# Mutating an antibody against an EthD domain-containing protein

Our target was an EthD domain-containing protein from Talaromyces: MPIQGLIIAYRKPGLSPAEFQTHYENNHVPILQRLAGDDFFLSHQRFYLSRGDGVPTPATIVLGGDQDFDYDALTIVTFKDKEHMDRFNAKTGSPEARQEIEADEERFVDRSKLKIVLFGDVKETVNEKV

Our starting binder was this antibody Fv: VH: EVQLVESGGGLVQPGGSLRLSCAASGFTISSYEMSWVRQAPGKGLEWVSVIYSDGDTFYADSVKGRFTISRHNSKNTLYLQMNSLRAEDTAVYYCARDEEAMDVWGQGTTVTVSS VL: DIVMTQSPSFLSASVGDRVTITCRASQGGMFLLVAWYQQKPGKAPKLLIYANNRLESGVPSRFSGSGSGTEFTLTISSLQPEDFATYYCQQELSIPLITFGQGTKLEIK

The two are predicted to dock like this:
């Protein structure tokens, strides 16, 4: 059974949304890929909030309030199975690997707010029309 | 009924060898992670080794190079070959099945390493 | 390596008490999950809780797990006579080490 999780990330105070995204894409993900090697996630999808112009840079909210969408990215990750997740954790969980990962997070993430949760059932309905 | 039964423990001199067996029933061992966990007299639990469903193996540093985990799928049996035994290897050795955690344990087999 | 440190190492309590046992990881992993085991003298460990807060089948509902990151808690809401045992937390990483906490001995009184 695939294991899927959600990572909720908040930009480091003082960064713009663009700086946060650039670091995540160009620095952080490559660090994870290098450290995990063949045991990297099957998928690591990053969803960045759509934002309007100006300062501050508010999210484009369709329904709800600002406090409901105070994060900067949602990341959906997928492991093939528990053994894959274990190997990922082993490669990225050594003291040296964690020090490198956490040091990089301190450059672009407010780590005090970082949240991770696993999904249970994942259900999908697709439009079968052409 | 899901069950694990260890055997092969005994008294051995330092530098000696033993082979532990863990017979599984009620499930197929090659479909799961299988581990050896030991407990020295009066001490806590210490993980020793794991074999993954794909056959990959890993070892605690304290036993690396001396112990070999293996399995025989048609016999549905897990093994731990222990070489170059030391006094600090004295313990009860459990085998355990890992589904999402170690959900099935055997009753253990005792290994005593003494001159 | 992740070192799992339990507190307290020894706990004396009465039947009916609410008890908490804490397990602290020396460093957090991105997907660090914790299991809890009960062990009685001369017996193999028994799984109680896995994935931080999931109750194993057949385990009484008075047992619960909580926590995330580096700090995890096993709670027994109302102690029963059969709950006096040693409790171990275990981080569920397979490598570089699956590690257990040092244990918490829970005794009557």

I'll label antibody residues VH or VL, numbered sequentially along each chain; unlabelled residues belong to the target. Every structure and outcome here was computed, and none was checked by experiment.

The site had two parts. A helical stretch offered the charged Lys82, Glu83, Asp86 and Arg87, followed by Asn89 and Ala90, and faced the VH loops and CDR-L3. A hydrophobic patch, made of Phe41 and the strand residues Val77, Phe79, Ile116 and Leu118, met CDR-L1. A script made each design by mutating the best one so far, which I'll call the incumbent.

## VH Asp56Ser and VL Phe31Met

Relative to the incumbent, the design with VH Asp56Ser and VL Phe31Met was predicted to bind far worse. In CDR-L1, VL Phe31 had rested against the hydrophobic patch, while VH Asp56 in CDR-H2 only grazed Arg87. The mutant could not be placed reliably, so there were no new contacts to inspect. I suspect the loss of the aromatic ring, though either mutation could have contributed. The starting design stayed.

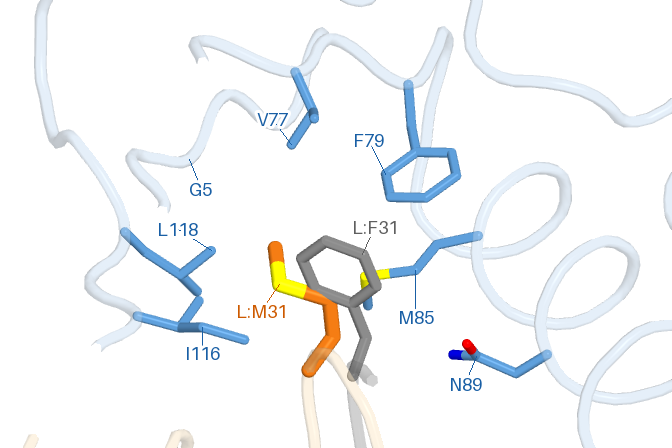
VL Phe31Met, with the old side chain gray, the new one orange, and target residues including Val77, Phe79, Ile116 and Leu118 blue. These views use one predicted model apiece and draw its polar contacts as dashes; the text follows the consensus of the predictions, so the two can differ.

## VH Ser53Arg and VL Met30Val

The variant with VH Ser53Arg and VL Met30Val was modelled to engage the target less strongly than the incumbent. In CDR-H2, VH Arg53 kept the backbone hydrogen bond to Glu83 and traded serine's other hydrogen bond for packing and a salt bridge. In CDR-L1, the shorter VL Val30 lost methionine's contact with Ile116 and merely brushed Asn89 and Arg98. Perhaps the lost packing outweighed the new charge pair, or perhaps arginine was too bulky. Neither mutation was kept.

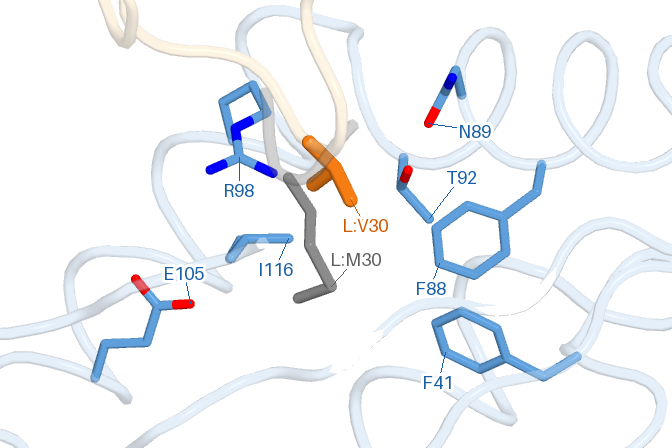
VL Met30Val, shown with target residues including Phe41, Asn89, Arg98 and Ile116.

## VL Ser94Phe and VL Ile95Leu

With VL Ser94Phe and VL Ile95Leu, predicted binding was about on par with the incumbent. Both sat in CDR-L3. VL Phe94 gave up serine's hydrogen bond and packing with Asp86 to lean on Asn89, while VL Leu95 met Asp86, where isoleucine had only skimmed Ala90. The gains and losses may have cancelled, and the incumbent remained.

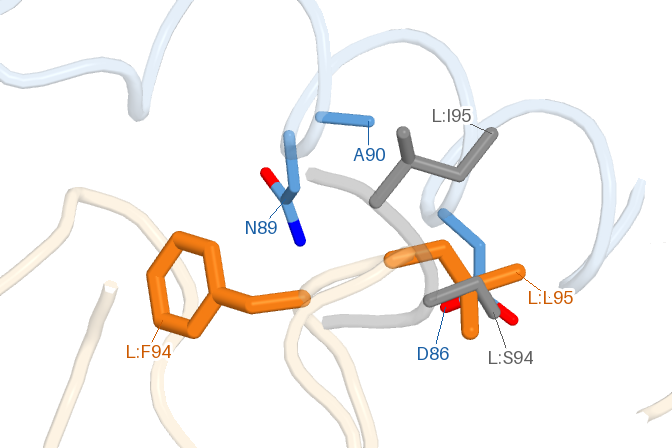
VL Ser94Phe and VL Ile95Leu beside target Asp86, Asn89 and Ala90.

## VH Tyr52Phe and VL Phe31Trp

For VH Tyr52Phe with VL Phe31Trp, the computed effect on binding was favorable. VL Trp31 kept phenylalanine's hydrophobic partners and also reached Gly5, Ile7 and Phe88, suggesting that the larger ring filled the patch more completely. In CDR-H2, VH Phe52 still lay against Glu83 and Arg87 and added Asp86.

Elsewhere, Lys82 lost its salt bridge with VH Glu33 but gained a backbone hydrogen bond with VH Glu100. I can't divide the credit between the mutations, and both went forward.

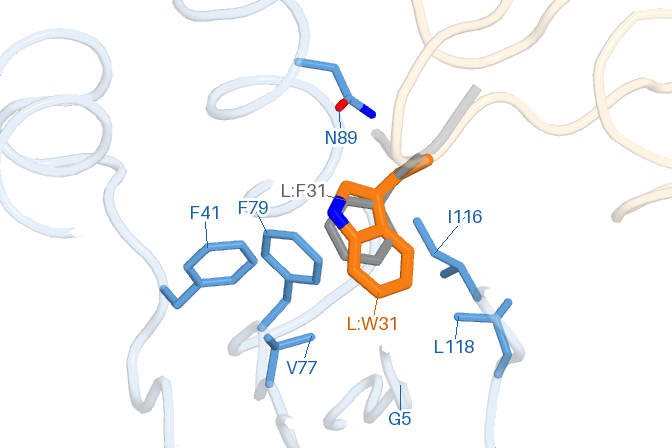
VL Phe31Trp among target residues including Gly5, Phe41, Val77, Phe79, Ile116 and Leu118.

## VH Glu33Asp

As I read the prediction, VH Glu33Asp was a large loss for binding. This CDR-H1 residue stayed close to the like charges of Glu83 and Asp86, but its packing shifted from Asp86 to Glu83. VH Phe52 also lost Asp86, and the bond between VH Glu100 and Lys82 disappeared. Removing a single methylene preserved the charge, so reach was probably what mattered. Glutamate stayed.

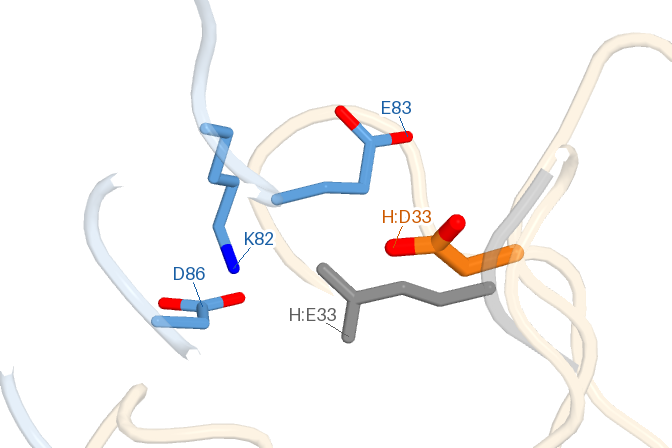
VH Glu33Asp with target Lys82, Glu83 and Asp86.

## VH Glu33Tyr and VL Trp31Tyr

Compared with the incumbent, the design with VH Glu33Tyr and VL Trp31Tyr was expected to bind worse. VH Tyr33 removed a negative charge near the target's acids and hydrogen-bonded to Asp86 and the backbone of Lys82 and Glu83. But VL Tyr31 held only Phe41 and Ile116 of tryptophan's partners, VL Leu33 lost Leu118, and VH Phe52 lost Asp86. My inference is that the new polar contacts could not repay the lost packing. The pair was dropped.

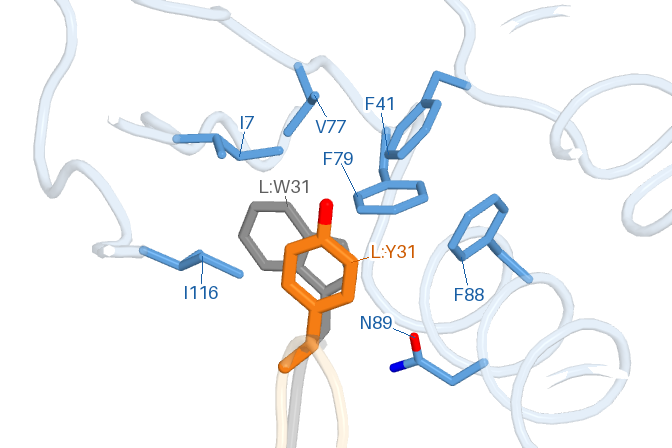
VL Trp31Tyr with target residues including Ile7, Phe41, Phe79, Phe88 and Ile116.

## VH Ser53Asp

The VH Ser53Asp variant was predicted to engage the target less strongly than the incumbent. Serine's hydrogen bonds to Glu83 vanished, as did the bond from VH Glu100 to Lys82. Aspartate still touched Glu83, but it set one carboxylate beside another, plausibly turning attraction into repulsion. Serine was retained.

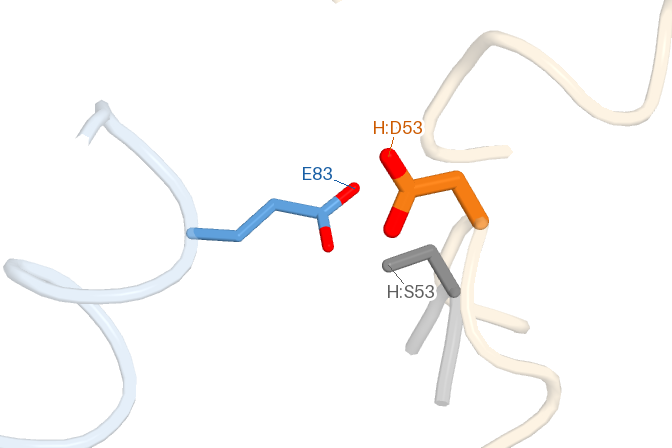
VH Ser53Asp next to target Glu83.

## VH Ser53Thr

VH Ser53Thr left modelled binding roughly level with the incumbent. Threonine kept a hydroxyl, preserved the hydrogen bonds to Glu83 and added some packing there. The bond from VH Glu100 to Lys82 was lost here too, which suggests that its loss alone did not explain the aspartate result. The incumbent stood.

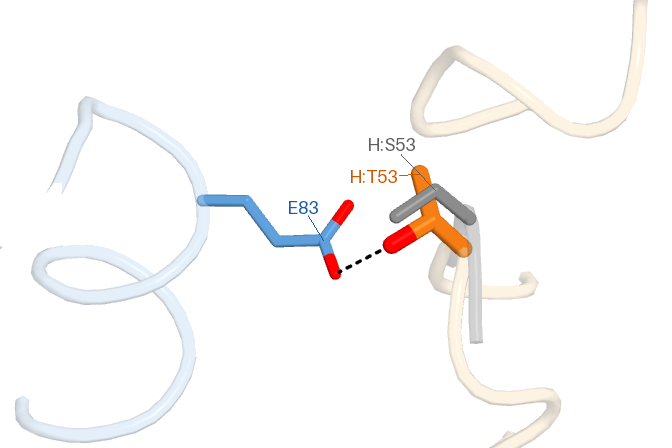
VH Ser53Thr next to target Glu83.

## VH Phe58Tyr

The predicted effect of VH Phe58Tyr on binding was favorable. Phenylalanine at this CDR-H2 position had made no lasting contact, whereas tyrosine settled against Ala90. VH Glu33 gained a backbone hydrogen bond to Glu83 and VL Leu33 reached Met85, although VH Asp54 came near the like charge of Asp39. The new hydroxyl had no evident bonding partner on the target, so the benefit may have come from a small change in how the antibody sat. This design became the incumbent.

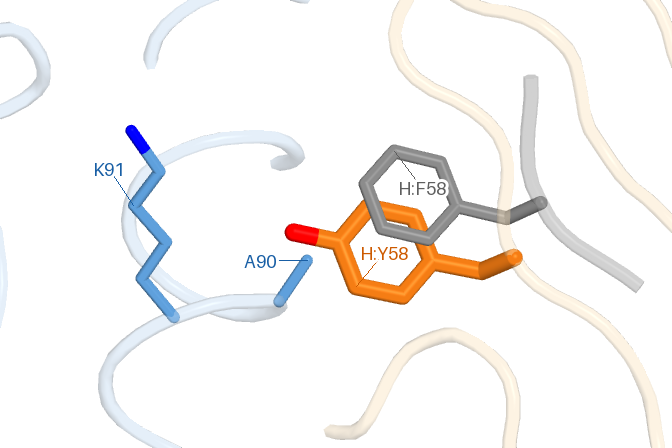
VH Phe58Tyr with target Ala90 and Lys91.

## VL Gln27Lys and VL Ser94Pro

The way I see it, VL Gln27Lys with VL Ser94Pro was a gain in predicted binding. In CDR-L1, VL Lys27 exchanged glutamine's hydrogen bond and packing with Arg98 for a salt bridge with Glu102. VL Ser94 had by now been bonding to the backbone of Gly93; proline instead lay against Asp86, Asn89 and Ala90, and may also have stiffened the loop. Contact with Met85 passed from VL Leu33 to VL Leu93. Both mutations were carried forward, their separate shares unknown.

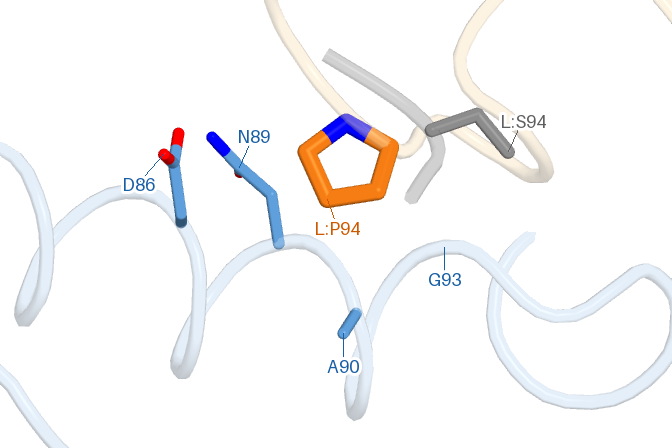
VL Ser94Pro with target Asp86, Asn89, Ala90 and Gly93.

## VH Asp56Trp and VL Leu33Ile

Relative to the incumbent, the design with VH Asp56Trp and VL Leu33Ile was computed to bind far worse. VH Trp56 removed a like charge near Asp39 and rested on Ala90 and Lys91, which sounds helpful. Yet in CDR-L1, VL Ile33, branched closer to its backbone, hardly reached Leu118, where leucine had packed. The salt bridge from VL Lys27 to Glu102 also went, along with the contacts of VH Glu33 with Glu83. Either mutation might have shifted the whole interface, and both were discarded.

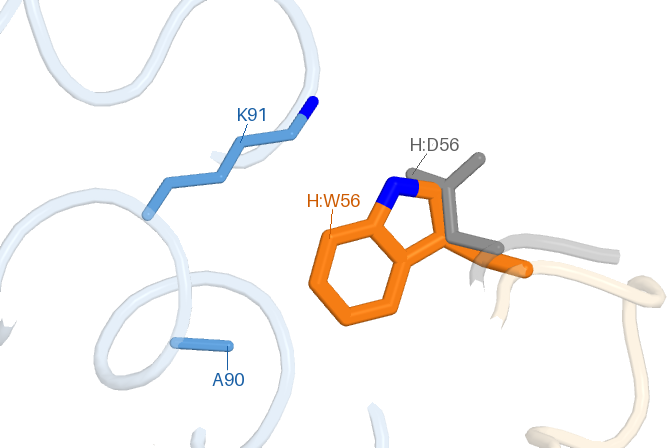
VH Asp56Trp with target Ala90 and Lys91.

## VH Ser31Lys and VH Phe52Leu

The variant with VH Ser31Lys and VH Phe52Leu was modelled to engage the target far less strongly than the incumbent. In CDR-H1, serine had just grazed Glu83, and lysine found no stable partner. VH Phe52 had spanned Glu83, Asp86, Arg87 and Ala90, but leucine kept only Arg87. Salt bridges from VH Glu33 and VH Asp98 to Lys82 appeared without rescuing the design. The missing flat ring is my likelier explanation, and neither mutation was kept.

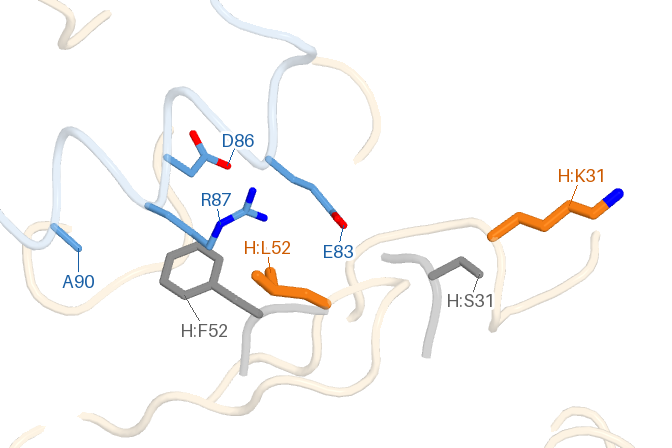
VH Phe52Leu and VH Ser31Lys with target Glu83, Asp86, Arg87 and Ala90.

## VL Leu93Ser

With VL Leu93Ser, predicted binding was tighter than the incumbent's. Leucine in CDR-L3 had leaned on Met85; serine instead hydrogen-bonded to Asp86 and Asn89. Around it, VL Pro94 gained a backbone-to-backbone hydrogen bond with Ala90, VL Glu92 met Lys82 and VL Met30 met Arg98, though VH Phe52 lost Ala90. A small polar residue apparently suited this face of the helix, and the mutation was adopted.

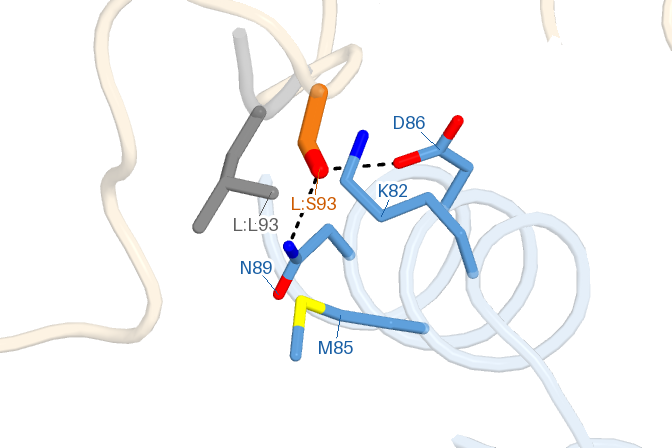
VL Leu93Ser with target Lys82, Met85, Asp86 and Asn89.

## VL Ser93Lys and VL Pro94Arg

For VL Ser93Lys with VL Pro94Arg, the computed effect on binding was strongly unfavorable. VL Lys93 touched Asp86 but lost serine's hydrogen bonds and brought positive charge near Lys82. VL Arg94 gave up proline's contacts with Asp86 and Ala90, forming a salt bridge with Glu102 while lying against the like-charged Arg98. Long cationic side chains probably spoiled the loop's close fit. The incumbent stayed.

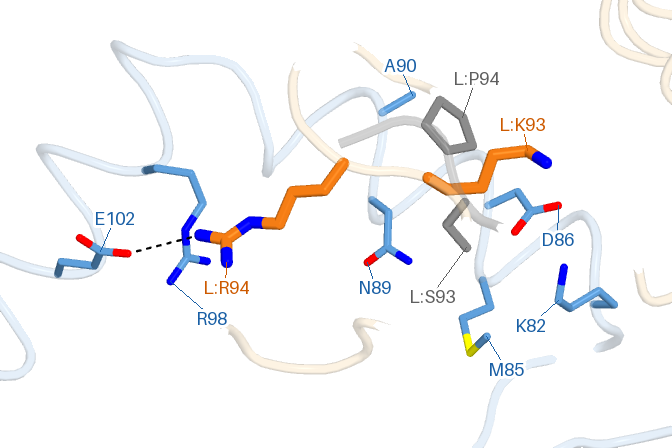
VL Ser93Lys and VL Pro94Arg with target residues including Lys82, Asp86, Asn89, Arg98 and Glu102.

## The final design and what the target wanted

The best design overall carried VH Tyr52Phe, VH Phe58Tyr, VL Gln27Lys, VL Phe31Trp, VL Leu93Ser and VL Ser94Pro. It was predicted to bind far better than the start, with a confidently modelled interface.

Its sequence was: VH: EVQLVESGGGLVQPGGSLRLSCAASGFTISSYEMSWVRQAPGKGLEWVSVIFSDGDTYYADSVKGRFTISRHNSKNTLYLQMNSLRAEDTAVYYCARDEEAMDVWGQGTTVTVSS VL: DIVMTQSPSFLSASVGDRVTITCRASKGGMWLLVAWYQQKPGKAPKLLIYANNRLESGVPSRFSGSGSGTEFTLTISSLQPEDFATYYCQQESPIPLITFGQGTKLEIK

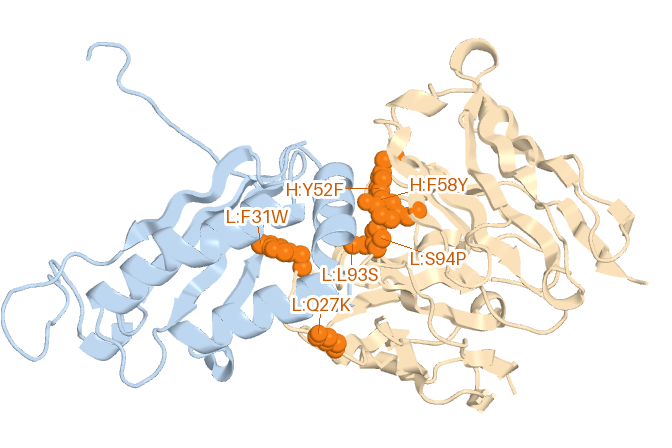
The whole final complex, with the target pale blue, the binder pale orange, and side chains that differ from the start as orange spheres.

So what did this target want? The predictions favored designs with tryptophan at VL 31 covering the hydrophobic patch, leucine at VL 33 against Leu118, and phenylalanine at VH 52 along the helix. They also favored proline at VL 94 together with lysine at VL 27, facing Glu102. All of those lessons came from paired mutations, so hold them loosely.

Single mutations gave cleaner evidence: tyrosine over phenylalanine at VH 58, glutamate over aspartate at VH 33, and small hydroxyl side chains at VH 53 and VL 93, where they bonded to Glu83, Asp86 and Asn89.

The predictions argued against aspartate at VH 53, long positive residues together at VL 93 and VL 94, and designs that shrank the ring at VL 31 or removed the one at VH 52. Several poorer designs gained a salt bridge, so a new charge pair was no guarantee. The predictions favored keeping broad aromatic packing and a close polar fit along the helix.